# Shaping a minibinder interface against 8-oxo-dGTP diphosphatase

The target is 8-oxo-dGTP diphosphatase from Vibrionales, or possibly one domain of it: MKNVVQIVFVSGHQLLLAYRQNTEAFDQHWGFPSGRIEDGESPINAAEREALEETSVTPRALSLMVELDDPSLPICHYFYLCTDWIGQIENAEPHLCGELRWFNVNELPEKCTPITYLVVPEIKAALHHHQQLT

The starting binder is a 90-residue miniprotein: MKSNYEEEALSYARALKSLFNNKGAEEVKILDPENLKFRITFKNGKTAEIEFPVPDPDWLRRNFKKIYKEAKELFEYIKKELLGDEEENQ

The site combines a helical stretch of the target, bearing P114, Y117, L118, P121 and K124, with loops around F26, P71 and L108 to C112. The binder's first helix lies along that stretch and reaches the F26 and L108 to C112 loops. Its second helix meets target P71, S72, P114 and L118.

All structures and changes in binding described here come from computation, not experiment. Each mutant is built on and compared with the reference, meaning the best design so far.

## 1. A to S at position 15

Changing A to S at position 15, in the binder's first helix, is expected to hurt binding severely. The alanine methyl rests against target P114 and L118, whereas the serine mutant cannot be placed reliably on the target. Serine adds only a hydroxyl, so a likely explanation is the cost of burying a polar group against nonpolar side chains. A15 stays.

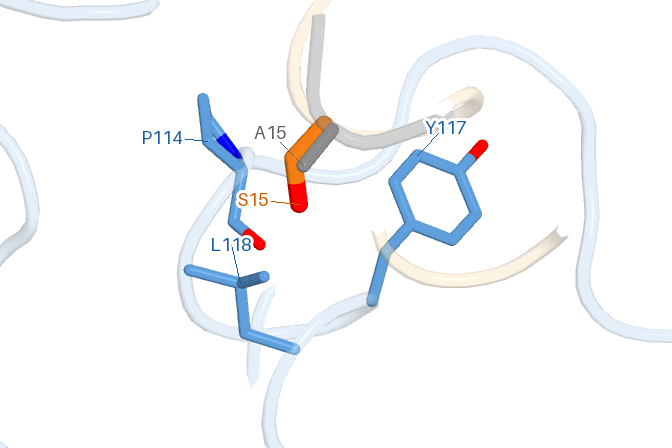
A to S at binder position 15, overlaid on the reference pose near target P114, Y117 and L118, with the old side chain gray, the new one orange and target residues blue. Here and below, any dashes link polar atoms that lie close in one sampled model; the discussion ignores those that don't recur across predictions.

## 2. K to N at position 65 and Y to R at position 68

Two second-helix mutations, K to N at position 65 and Y to R at position 68, are together expected to hurt greatly. In the reference, both residues touch target P71, and Y68 also covers target S72 and P114. The mutant has no dependable binding arrangement. Aromatic rings sit well against proline, so losing tyrosine may matter, but this pair cannot separate the two effects. Neither mutation is kept.

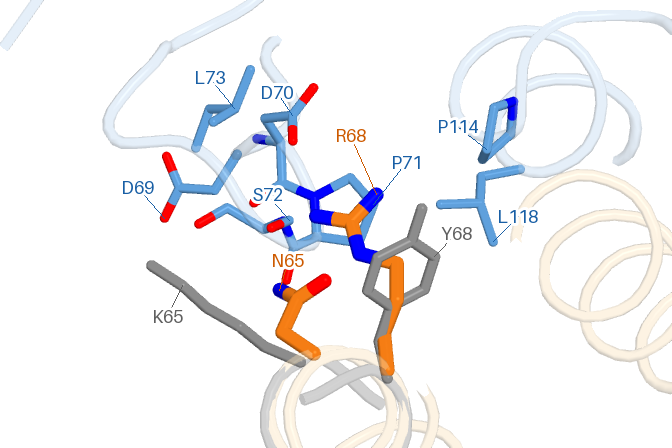
K to N at position 65 and Y to R at position 68, overlaid on the reference pose near target P71, S72 and P114.

## 3. N to Y at position 21

The mutation N to Y at position 21, in the first helix, is expected to help. The asparagine has no consistent partner, while tyrosine lies against target K111. Lysine carries a long hydrocarbon stem beneath its charge, which plausibly gives the larger ring a surface to cover. This mutant becomes the reference, and Y21 is carried forward.

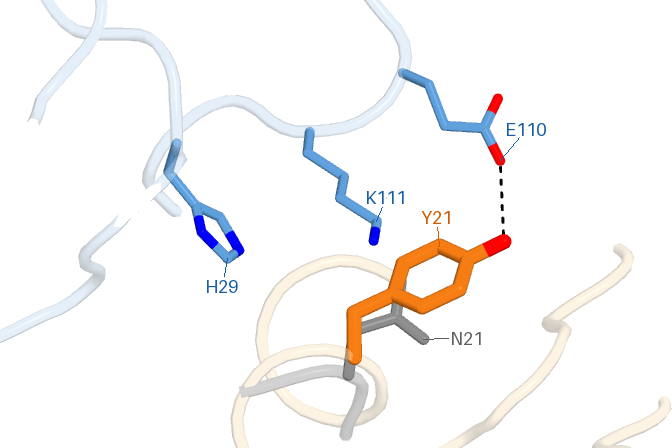
N to Y at position 21, with target H29, E110 and K111.

## 4. E to D at position 7

With E to D at position 7, in the first helix, binding is expected to stay about the same. Glutamate forms a salt bridge with target K124, and aspartate, one methylene shorter, only grazes it. Keeping a negative charge near the lysine may be enough even without a close pairing. The reference retains E7.

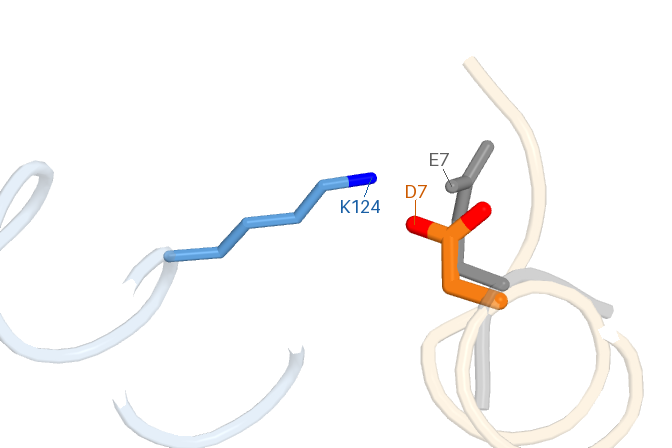
E to D at position 7, beside target K124.

## 5. K to N at position 65

Made alone, K to N at position 65 is expected to hurt. In the current reference, the lysine forms a salt bridge with target D69 as well as touching P71. Asparagine preserves the proline contact but, being shorter and neutral, loses the bridge. That points to the charge pair as a useful part of the interface, and K65 stays.

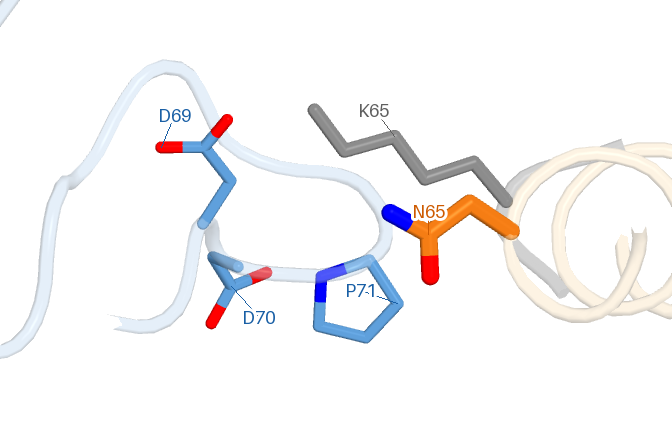
K to N at position 65, with target D69, D70 and P71.

## 6. E to K at position 7

A charge reversal, E to K at position 7, is expected to hurt binding. The salt bridge to target K124 disappears, and the new lysine finds no lasting partner. Binder S18 gains a hydrogen bond to target H29, evidently without making up the loss. Read alongside the aspartate mutant, this suggests that charge matters more than length here. The mutation is dropped.

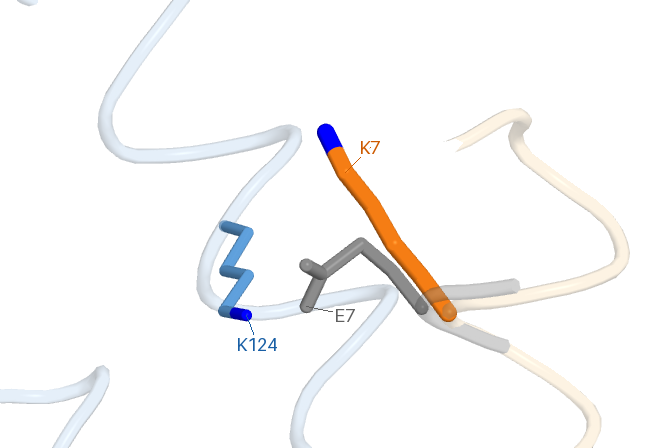
E to K at position 7, beside target K124.

## 7. K to N at position 65 and Y to Q at position 68

Combining K to N at position 65 with Y to Q at position 68 is expected to hurt badly. No convincing complex emerges to compare with the reference, where K65 pairs with target D69 and Y68 spans target P71, S72 and P114.

Mutant 5 has the same asparagine on the same reference and suffers less, so the extra damage traces to position 68, at least in this combination. Glutamine probably cannot replace a broad ring that reaches both prolines. The reference is unchanged.

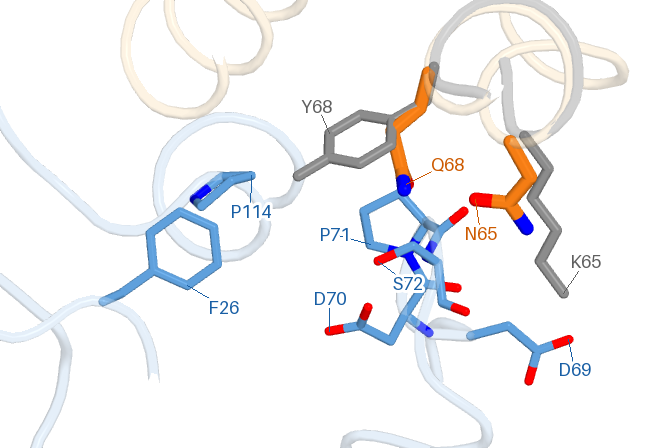
K to N at position 65 and Y to Q at position 68, overlaid on the reference pose near target D69, P71, S72 and P114.

## 8. A to L at position 15 and K to R at position 17

This mutant carries A to L at position 15 and K to R at position 17, a first-helix pair expected to hurt severely. In the reference, A15 sits against target P114 and L118, and K17 forms a salt bridge with target E110. The mutant's placement is too uncertain to assign contacts. Arginine preserves the charge while leucine adds considerable bulk, making crowding a reasonable suspicion, though the pair alone cannot establish it. Both are discarded.

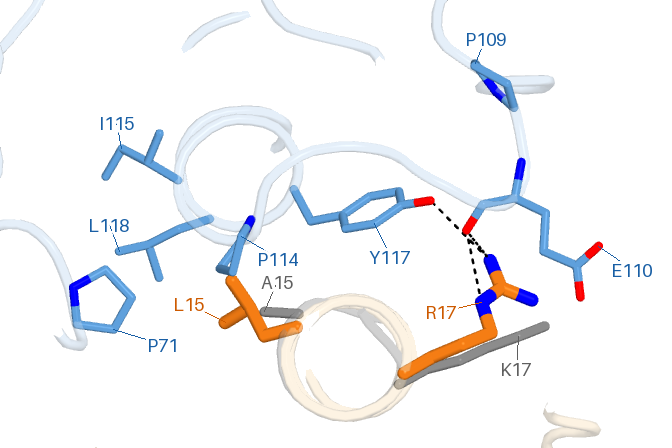
A to L at position 15 and K to R at position 17, with target E110, P114, Y117 and L118.

## 9. R to Y at position 14 and S to V at position 18

Together, R to Y at position 14 and S to V at position 18 are expected to hurt. Both original first-helix residues form hydrogen bonds with the target backbone, R14 at L108 and P109, and S18 at C112. Their replacements still touch target Y117, and valine also keeps the P114 contact, but those bonds vanish.

Elsewhere, binder Y21 and N22 lose target K111 and F26 respectively, while binder E8 meets target P121. Surface contact seems a poor substitute for bonding to this loop, although neither mutation can be blamed individually. Neither is retained.

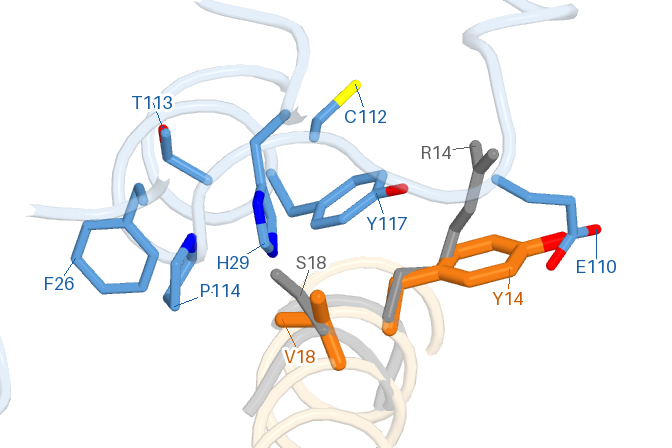
R to Y at position 14 and S to V at position 18, with target E110, C112, P114 and Y117.

## 10. F to L at position 64

In the second helix, F to L at position 64 is expected to hurt. Phenylalanine reaches both target P71 and L118, but leucine reaches only L118. Other contacts shift too: binder Y21, K65 and Y68 lose target K111, P71 and S72 respectively. Meanwhile binder E8 gains target P121, binder Y68 gains target L118, and binder R14 forms a salt bridge with target E110. The smaller side chain may let the binder settle differently, and new contacts need not mean a better fit. F64 stays.

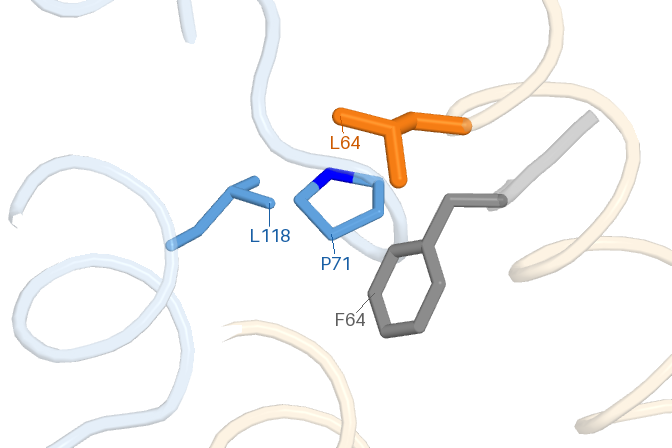
F to L at position 64, with target P71 and L118.

## 11. S to W at position 18 and K to M at position 65

Introducing S to W at position 18 with K to M at position 65 is expected to hurt a great deal. The reference has S18 bonded to the backbone of target C112 and K65 paired with target D69, while the mutant has no trustworthy bound structure. Tryptophan may be too large for the serine's space, and methionine cannot form a salt bridge. Either could contribute, and both are left behind.

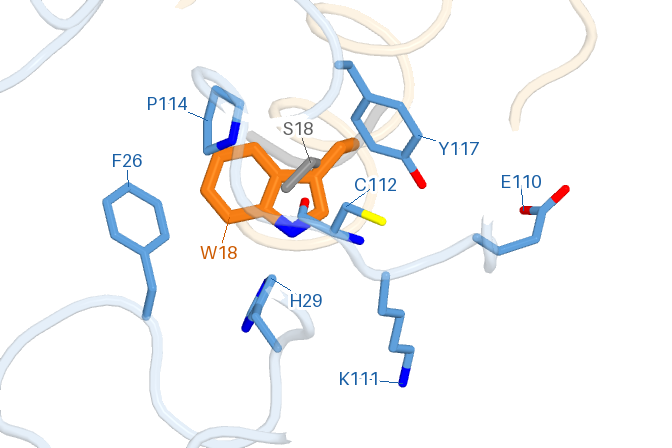
S to W at position 18, with target H29, C112, P114 and Y117.

## 12. A to L at position 15 and K to N at position 17

Pairing A to L at position 15 with K to N at position 17 is expected to hurt severely. The reference contacts at stake are with target P114 and L118 for the alanine and E110 for the lysine, and how the mutant would dock is unresolved. Since the outcome resembles mutant 8 whether position 17 is charged or neutral, suspicion falls on the shared leucine. The reference stands.

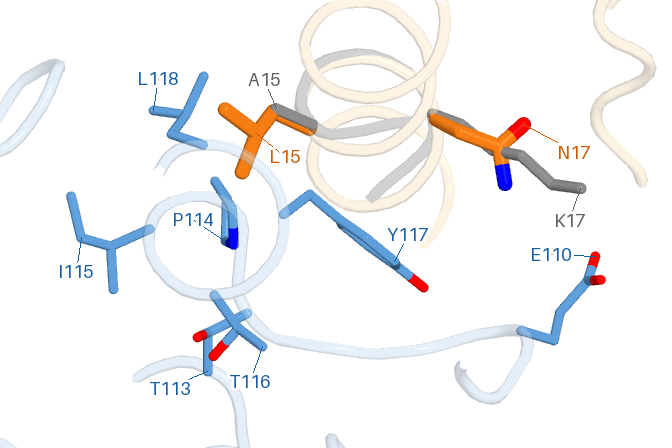
A to L at position 15 and K to N at position 17, overlaid on the reference pose near target E110, P114 and L118.

## 13. A to L at position 15

By itself, A to L at position 15 is expected to hurt greatly. Alanine's fit against target P114 and L118 gives way to an uncertain placement, so leucine is sufficient to account for mutants 8 and 12. With serine also poorly tolerated, the simplest inference is a tight, nonpolar space with room for little beyond a methyl group. A15 is retained.

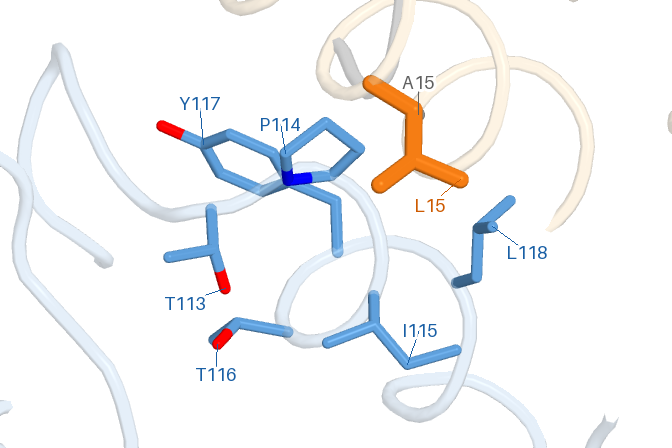
A to L at position 15, overlaid on the reference pose near target P114, Y117 and L118.

## 14. N to D at position 22

Changing N to D at position 22, in the first helix, is expected to help binding. Asparagine leans against target F26. Aspartate keeps that contact and adds a hydrogen bond to the same residue's backbone. The two side chains are nearly the same shape, but a carboxylate is a stronger acceptor for a backbone NH, which may explain the gain. The new reference carries Y21 and D22.

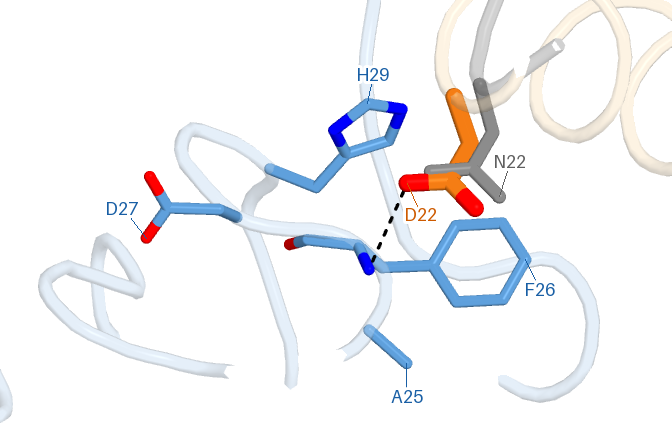
N to D at position 22, with target A25, F26, D27 and H29.

## 15. S to G at position 11 and K to A at position 17

Two first-helix mutations, S to G at position 11 and K to A at position 17, are jointly expected to help. In the reference, S11 bonds to the backbone of target Y117 and touches P121, while K17 lies against target E110 in a salt bridge. Afterward, glycine merely brushes Y117 and alanine has no regular partner.

These lost contacts do not explain the improvement, and neither mutation can take the credit alone. Both join Y21 and D22 in the reference.

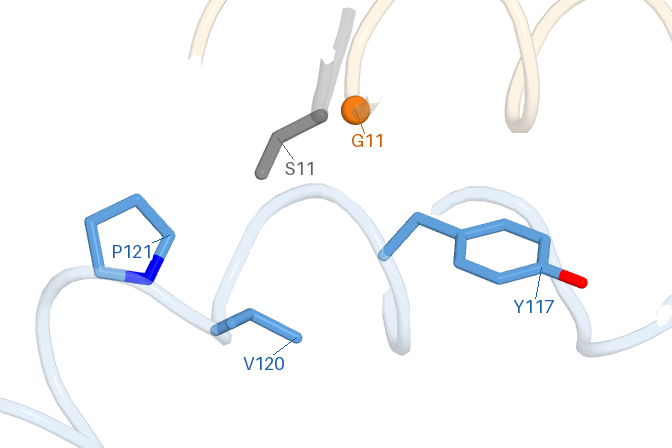
S to G at position 11, with target Y117, V120 and P121.

## 16. S to E at position 18

The mutation S to E at position 18 is expected to hurt badly. In this reference, serine bonds to the backbone of target C112, touches P114, and uses its own backbone to bond with target H29. With glutamate, no reliable complex is obtained. A longer, charged side chain probably fits poorly in these close quarters, and it cannot donate a hydrogen bond as a hydroxyl does. S18 stays.

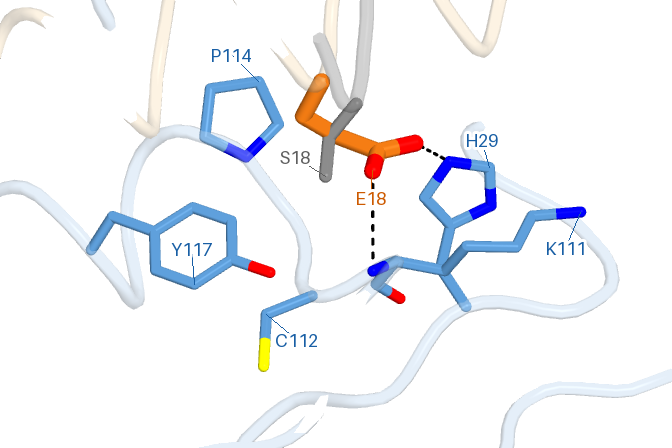
S to E at position 18, with target H29, K111, C112 and P114.

## 17. S to Q at position 18

A neutral substitution, S to Q at position 18, is expected to hurt severely. Glutamine gives up serine's contacts with target H29, C112 and P114, instead bonding to the backbone of target K111 and resting against K111 and Y117. Binder Y21 loses K111, and binder D22 trades its hold on target F26 for a hydrogen bond to H29. Since glutamine is uncharged, size is the likelier problem shared with glutamate. The mutation is not kept.

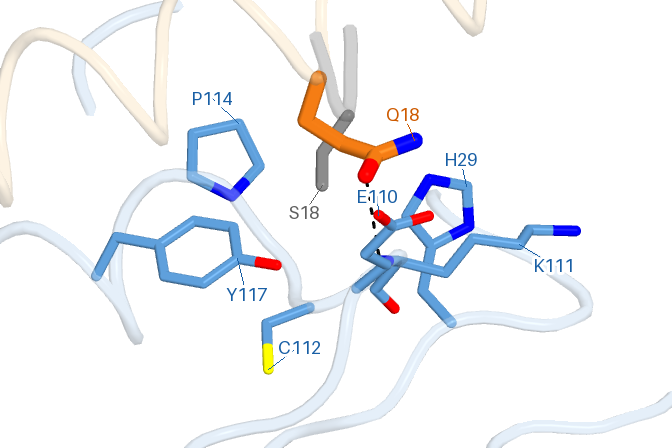
S to Q at position 18, with target H29, K111, C112 and Y117.

## The best design and what the target wants

The best design is mutant 15, with this sequence: MKSNYEEEALGYARALASLFYDKGAEEVKILDPENLKFRITFKNGKTAEIEFPVPDPDWLRRNFKKIYKEAKELFEYIKKELLGDEEENQ

It carries S to G at position 11, K to A at position 17, N to Y at position 21 and N to D at position 22. Together these are expected to help greatly relative to the start, and the interface is predicted with confidence.

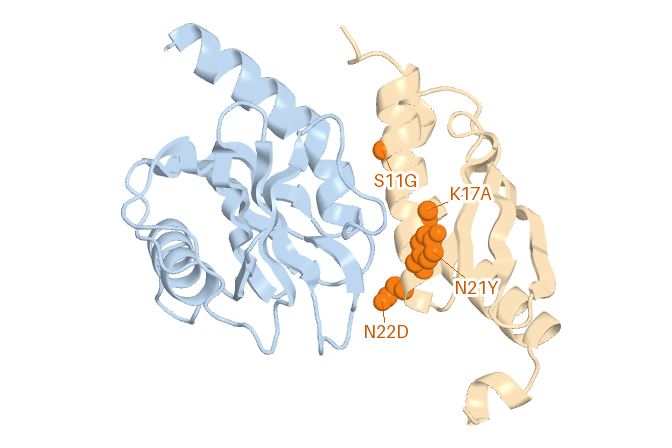
The whole final complex, with the target pale blue, the binder pale orange and the side chains that differ from the start as orange spheres.

The predictions favor small residues where the binder's first helix passes target P114: alanine at position 15, which also meets L118, and serine at position 18, which bonds to the C112 backbone. Around them, they favor tyrosine at 21 against target K111, aspartate at 22 for the target F26 backbone, and either acidic residue at 7 near target K124. Arginine at 14 bonds to the backbone of target L108 and P109, though its contribution is never isolated. Glycine at 11 and alanine at 17 are supported only as a pair.

On the second helix, the predictions favor aromatic rings, with F64 against target L118 and Y68 across target P71, S72 and P114, plus lysine at 65 to pair with target D69. They disfavor extra bulk or polarity at binder position 15, longer side chains at 18, a positive charge at 7, and removing the charge at 65 or the rings at 64 and 68.